Nanobody mutations against a KTSC domain-containing protein

The target was a KTSC domain-containing protein, or possibly one domain of it. Its site spanned the N-terminal segment, neighbouring strands and a loop, and one face of a helix.

Target sequence: MKRVAVKSTSLRALGYDLDAKALEVEFHNGSQYRYEQVPAEVVQALLEADSLGRYFNQVFKAQQYPYRRID

Starting nanobody (VHH): EVQLLESGGGEVQPGGSLRLSCAASGFTISNDWLSWYRQAPGKQREWVSVIDDKGNTAYAESVKGRFTISRDNAKNTLYLQMSSLRAEDTAVYYCTSYNMDDSRRDPLQSYWGQGTLVTVKP

Computed backbone of the complex, before any changes:
Amino acid sequence: MKRVAVKSTSLRALGYDLDAKALEVEFHNGSQYRYEQVPAEVVQALLEADSLGRYFNQVFKAQQYPYRRID
Amino acid sequence: EVQLLESGGGEVQPGGSLRLSCAASGFTISNDWLSWYRQAPGKQREWVSVIDDKGNTAYAESVKGRFTISRDNAKNTLYLQMSSLRAEDTAVYYCTSYNMDDSRRDPLQSYWGQGTLVTVKP
């Protein structure tokens, strides 16, 4: 999955596979996670957030999409 | 110089159709995610649709089955085919382009157009 660098104190990069509805995130500590069943509109809201890292930790994680570590 | 320019807006009867275009200049859309957003008077801007660099698409539930997003990379242009239009579709429509290529030092760069007005008569 192709990833793009982001400006965040916790996240280094993210990527989204629209067909698979899978979001991958990479943290600055090198850990990587894959979230499943993530609708495209949720990813668009994440991209539009004033603070991507805060939105991810406070709003996105609260939605409890299935995930696994993939590093 | 980077620009996104929307066109094709106008007035239409309920149940009618319009096709919006978004022409990009100053950059190539081939590797970008392309999206449509809209903003009705007095409301927050809302996401309408996205098409990725592989042609996969997604739609907001309110427009699913009525709107079709497409891209023509050779013409450097994004489209939105709207049909079965309703009064609640009245809004200024904006196209966006998100750079999803991580080969640059500029993370997730986005560009926005100035918008085109769609009015669905009551």
């Amino acid at each position: 999955m192709k990833r793009v660098a982001v400006k965040s104190t916790s996240l280094r990069a993210l990527g989204y596979d629209l067909d698979a509805k899978a979001l991958e995130v990479e943290f600055h500590n090198g850990s990587q996670y894959r979230y499943e069943q993530v609708p495209a509109e949720v990813v668009q809201a994440l991209l539009e957030a004033d603070s991507l890292g805060r939105y991810f930790n406070q709003v996105f994680k609260a939605q409890q999409y299935p995930y696994r570590r993939i590093d | 110089e980077v620009q996104l320019l929307e066109s094709g807006g106008g007035e239409v009867q309920p149940g009618g159709s319009l096709r919006l275009s978004c022409a990009a200049s100053g950059f190539t859309i081939s590797n970008d995610w392309l999206s449509w957003y809209r903003q009705a008077p007095g409301k927050q801007r809302e996401w309408v649709s996205v098409i990725d660099d592989k042609g996969n698409t997604a739609y907001a539930e309110s427009v699913k089955g009525r709107f079709t997003i497409s891209r023509d990379n050779a013409k450097n242009t994004l489209y939105l085919q709207m049909s079965s239009l309703r009064a609640e579709d009245t809004a200024v429509y904006y196209c966006t382009s998100y750079n999803m290529d991580d080969s640059r030092r500029d993370p997730l760069q986005s560009y926005w157009g100035q918008g085109t007005l769609v009015t669905v008569k009551p």

All structures and effects on binding were a prediction model's guesses, presumably reasonable but never measured. Numbering is sequential along each chain and follows no antibody scheme. Each step mutated the baseline, the best design so far, and was compared with it. Mutations came in pairs, so outcomes belonged to the pair.

Step 1. Trp33Tyr/Tyr98Ile was predicted to be neutral, and the baseline stayed. In CDR1, packing against target Tyr16 gave way to a hydrogen bond with its backbone. In CDR3, Ile98 traded a hydrogen bond to target Glu48 for nonpolar contact with Leu47. Some packing was lost elsewhere, but the exchanges apparently balanced out.

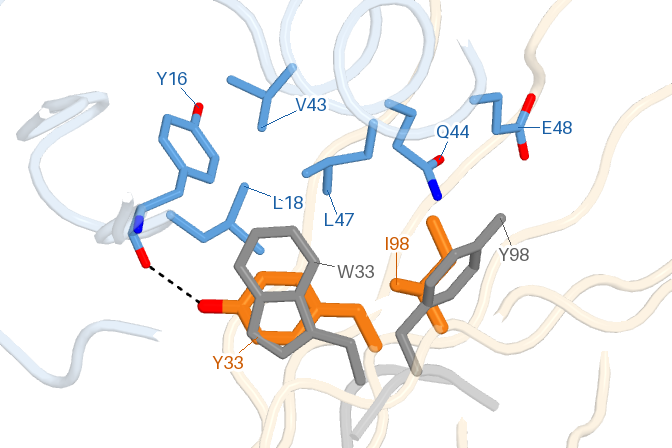
Trp33Tyr/Tyr98Ile, with old side chains gray, new ones orange, and target residues including Tyr16, Leu47 and Glu48 blue. In every panel, a dashed line is a polar contact in that particular model; the discussion ignores those that don't recur across predictions.

Step 2. Val50Leu/Met100Asp was predicted to bind worse. Val50 had rested against target Leu18, and Met100 against target Val4. The variant could not be placed reliably, but a carboxylate beside nonpolar Val4 was a plausible cost.

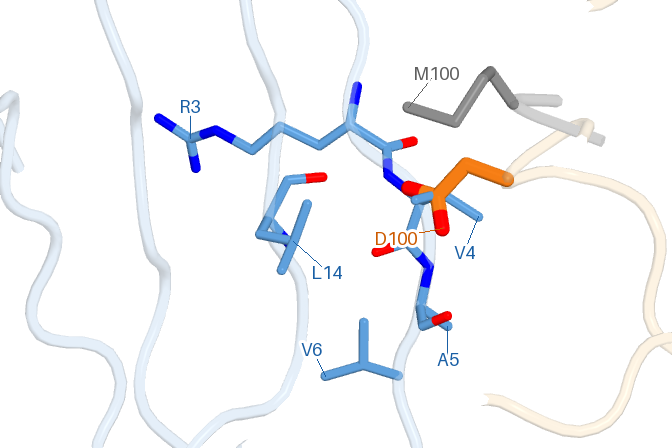
Met100Asp overlaid on the earlier pose, near target Val4, Val6 and Leu14.

Step 3. Asn31Asp/Leu108Asp ranked lower, with an uncertain pose. Asn31 had no consistent contact, whereas Leu108 had packed against target Val4 and Leu47 and made a backbone-to-backbone hydrogen bond with Ala5. Putting charge in that hydrophobic spot seemed the likelier cause.

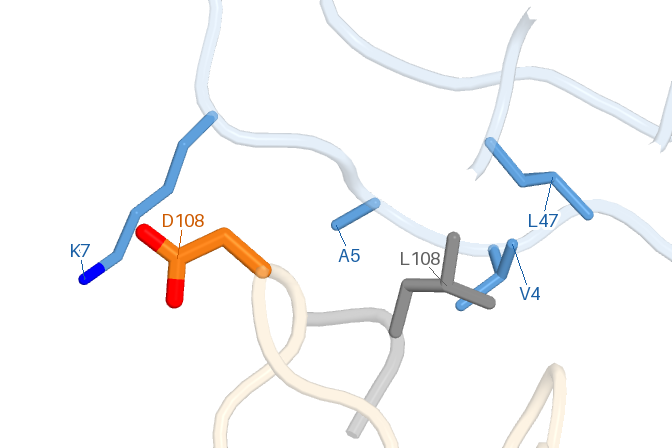
Leu108Asp overlaid on the earlier pose, near target Val4, Ala5 and Leu47.

Step 4. Asp102Tyr/Pro107Asp ranked about level and was not kept. Position 102 shifted from target Val4 to Ala5. Proline had covered target Ala5, Val6 and Lys7; Asp107 retained only Lys7, adding a salt bridge to it. Binder Asp53 also paired with target Lys2, so charge pairing may have offset lost packing.

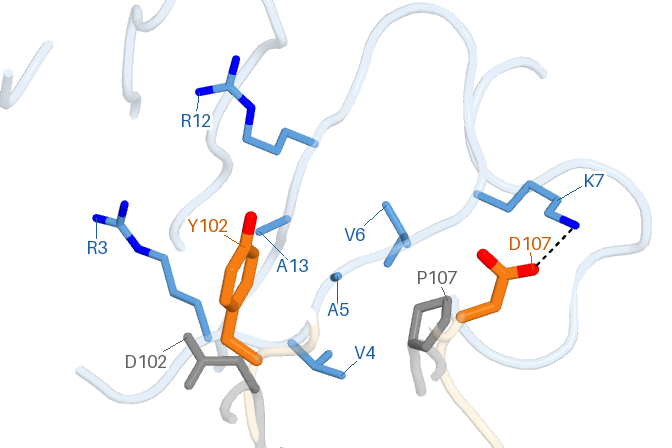
Asp102Tyr/Pro107Asp with target Val4, Ala5, Val6 and Lys7.

Step 5. The predicted effect of Trp33Glu/Asn99Tyr was negative. Trp33 had lain against target Tyr16, while Asn99 only grazed target Val4. No dependable pose emerged; replacing an aromatic surface with a charge may have contributed.

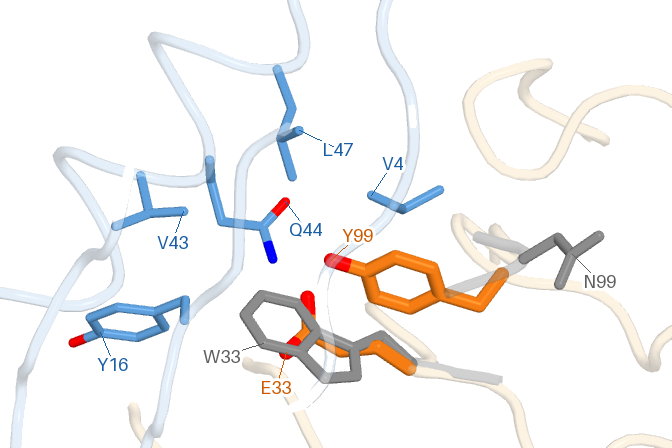
Trp33Glu/Asn99Tyr overlaid on the earlier pose, near target Val4, Tyr16 and Gln44.

Step 6. Arg105Ile/Asp106Val was predicted to be beneficial and became the baseline. Neither charged residue had held a steady contact, and their replacements only brushed the target, Ile105 at Ala5 and Val106 at Val4 and Ala5. Binder Asp53 gained a salt bridge to target Lys2, while Pro107 lost packing against target Ala5. Such light contacts hardly explained the gain; the β-branched side chains perhaps favored a useful CDR3 shape.

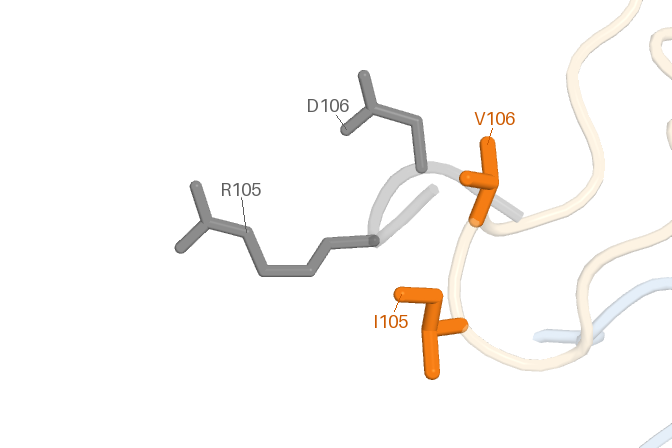
Arg105Ile/Asp106Val, with no target residue near enough to draw.

Step 7. Val50Tyr/Ser103Trp was predicted to bind far more weakly. Val50 had packed against target Leu18, and Ser103 had skimmed target Arg3, Val4 and Ala5. Either large ring could have crowded the interface, though there was no trustworthy pose to confirm it.

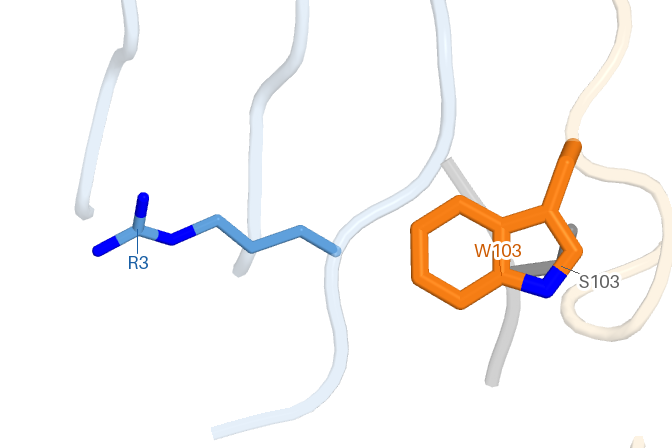
Ser103Trp overlaid on the earlier pose, beside target Arg3.

Step 8. Ser35Asp/Asn56Met ranked much lower and left the pose unresolved. Ser35 had hydrogen-bonded to target Gln44, and Asn56 had leaned on target Leu18. Burying a charge in place of a small hydroxyl was one possible penalty.

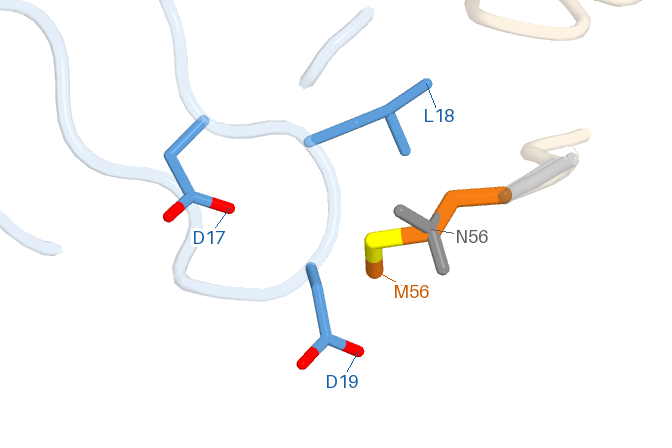
Asn56Met overlaid on the earlier pose, near target Asp17, Leu18 and Asp19.

Step 9. Asn99Met/Val106Phe was predicted to be strongly deleterious. Both original residues had lightly touched target Val4, and Val106 also Ala5. With the variant's placement uncertain, these marginal contacts did not explain so large a drop.

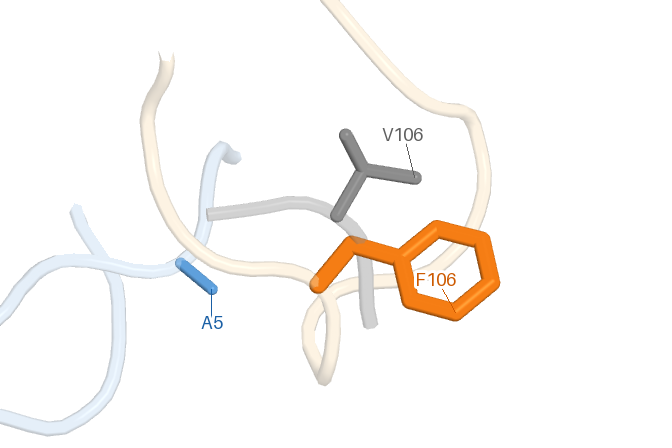
Val106Phe beside target Ala5.

Step 10. Asp102Leu/Arg104Leu was predicted to bind more weakly, without a reliable pose. Asp102 had packed against target Lys2, and Arg104 had formed a salt bridge with target Glu26 despite the target's positive Arg3 nearby. Leucine could not preserve that bridge, which probably mattered, since replacing Asp102 had been tolerated in step 4.

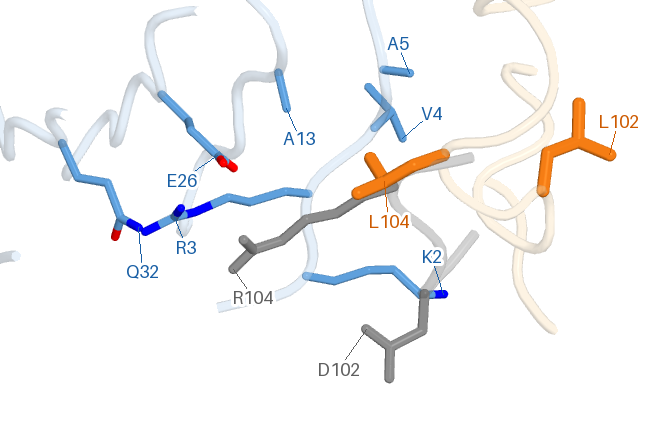
Asp102Leu/Arg104Leu with target Lys2, Arg3 and Glu26.

Step 11. For Tyr98Ile/Arg104Ser, the predicted effect was negative and the pose doubtful. The pair removed the groups that bonded to target Glu48 and Glu26. Because Tyr98Ile had been part of a neutral pair in step 1, suspicion fell mainly on the lost arginine.

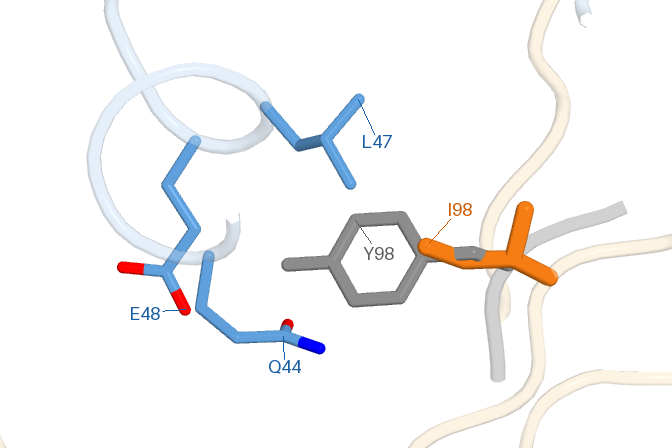
Tyr98Ile with target Gln44, Leu47 and Glu48.

Step 12. Asp52Asn/Ala58Leu ranked far lower. These CDR2 residues had sat by target Leu18, Asp52 packing against it and Ala58 just reaching it and target Ala40. The variant had no clear pose; leucine may have been too large, or the lost charge may have mattered.

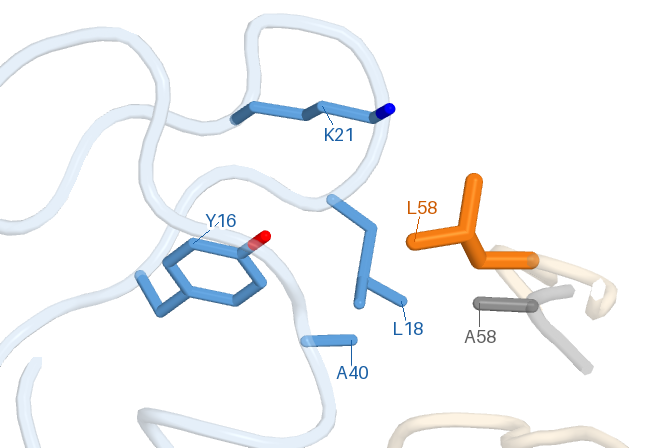
Ala58Leu with target Tyr16, Leu18 and Ala40.

Step 13. Ser35Gln/Arg104Trp was predicted to bind much worse. Glutamine lengthened the small hydrogen-bond partner of target Gln44, and tryptophan removed the charge paired with target Glu26. Either could have been responsible, and the new contacts could not be established.

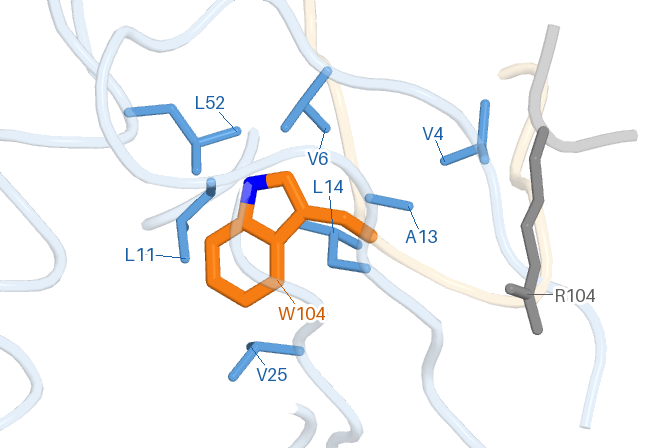
Arg104Trp overlaid on the earlier pose, near target Val4, Ala13 and Leu14.

Step 14. Thr57Leu/Pro107Asp had a strongly negative predicted effect and gave no credible pose. In this baseline, Thr57 had only grazed target Leu18, and Pro107 target Ala5, so contacts explained little. Asp107 had been tolerated in step 4, which suggested that Leu57 or the changed CDR3 context was at fault.

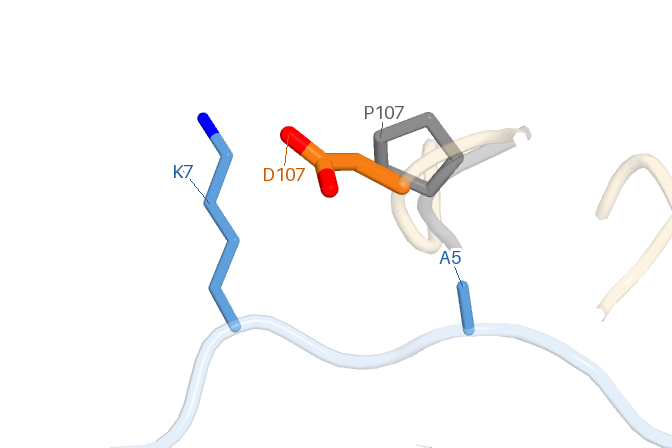
Pro107Asp with target Ala5 and Lys7.

Step 15. Tyr98Phe/Val106Leu was predicted to be highly deleterious. Phenylalanine lacked the hydroxyl for bonding to target Glu48, and leucine removed β-branching near target Val4 and Ala5. No firm pose was obtained. As step 1 had tolerated losing that bond, this result and step 9 hinted that position 106 disfavored larger side chains.

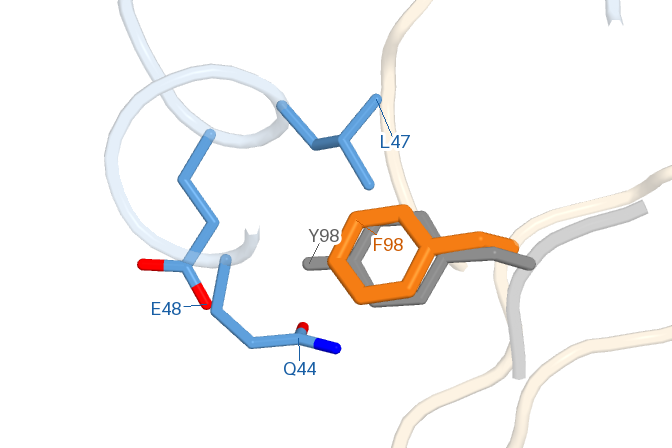
Tyr98Phe with target Gln44, Leu47 and Glu48.

Step 16. Tyr98Lys/Met100Trp was predicted to bind more tightly and was carried forward. Lys98 replaced the hydrogen bond to target Glu48 with a salt bridge while still packing against Leu47. Where methionine had met only target Val4, Trp100 spread across Lys2, Val4, Leu14 and Leu47. Charge pairing and fuller coverage of this largely nonpolar patch presumably outweighed the lost contact between binder Trp112 and target Glu48.

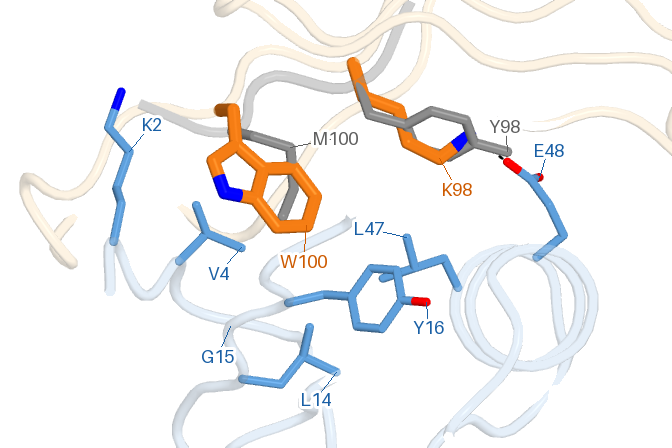
Tyr98Lys/Met100Trp with target Lys2, Val4, Leu14, Leu47 and Glu48.

Step 17. Thr57Ile/Pro107Tyr ranked higher and became the baseline. Position 57 still only brushed target Leu18, but Tyr107 added target Ala5 to proline's contacts with Val6 and Lys7. Binder Arg104 gained a hydrogen bond to the backbone of target Arg3, Leu108 reached target Val6, and Trp112 regained target Glu48. The broad ring may have helped seat CDR3 along the N-terminal segment.

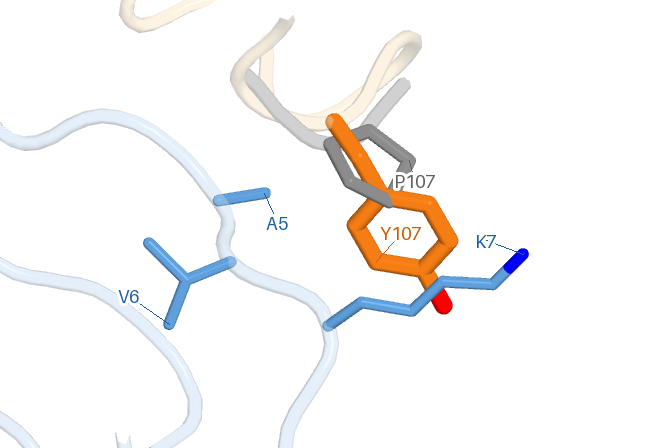
Pro107Tyr with target Ala5, Val6 and Lys7.

Step 18. Trp33Val/Asp53Trp was predicted to bind far worse and could not be positioned with confidence. It removed both the ring against target Tyr16 and the carboxylate paired with target Lys2, and either loss could have been costly.

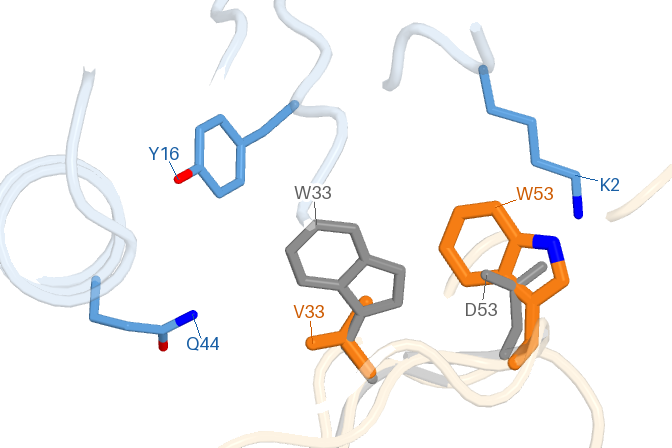
Trp33Val/Asp53Trp overlaid on the earlier pose, near target Lys2, Tyr16 and Gln44.

Step 19. Lys98Ile/Arg104Asp ranked much lower. The salt bridges to target Glu48 and Glu26 disappeared: Ile98 merely skimmed target Gln44 and Leu47, and Asp104, possibly repelled by Glu26, made no lasting contact. Binder Tyr107 and Leu108 also lost target Lys7 and Val6, respectively, suggesting that the bridges had helped anchor the loop.

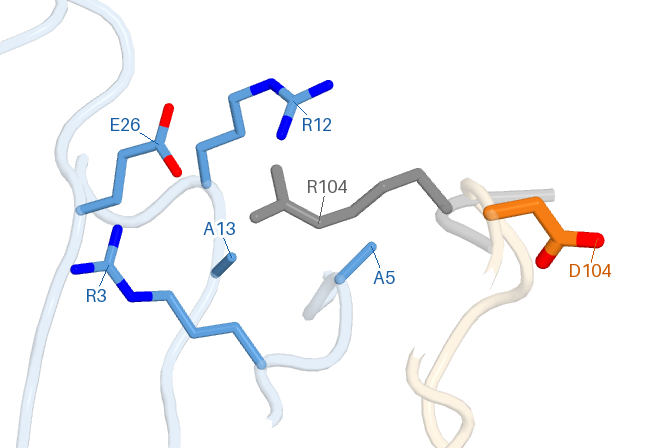
Arg104Asp with target Arg3, Arg12 and Glu26.

The best design came from step 17 and carried Thr57Ile/Tyr98Lys/Met100Trp/Arg105Ile/Asp106Val/Pro107Tyr. It ranked far higher than the start, and its predicted interface was moderately confident.

Final sequence: EVQLLESGGGEVQPGGSLRLSCAASGFTISNDWLSWYRQAPGKQREWVSVIDDKGNIAYAESVKGRFTISRDNAKNTLYLQMSSLRAEDTAVYYCTSKNWDDSRIVYLQSYWGQGTLVTVKP

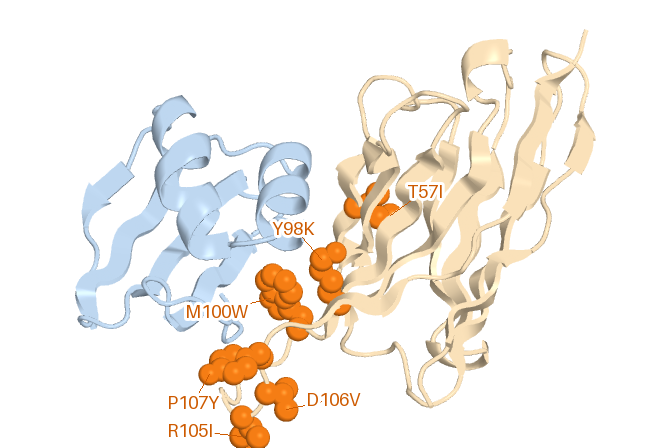
The final complex, with the target pale blue, the binder pale orange and side chains that differ from the start as orange spheres.

Overall, the predictions favored a CDR3 that combined broad packing with positive charges facing the target's glutamates. Binder Trp100 covered the patch around target Val4, Leu14 and Leu47, while aromatic Tyr107 and hydrophobic Leu108 lay along the N-terminal segment. Lys98 and Arg104 paired with target Glu48 and Glu26, and β-branched nonpolar residues appeared to suit positions 105 and 106. Outside CDR3, the favored design kept an aromatic residue at 33 against target Tyr16, Asp53 opposite target Lys2, compact CDR2 side chains around target Leu18, and framework Tyr37 and Trp47 on the helix. With the caveat that no mutation was tested alone, the predictions argued against replacing Arg104, placing acidic residues at binder positions 33, 35, 100 or 108, and enlarging Ser35, Val50, Ala58, Asn99 or Val106.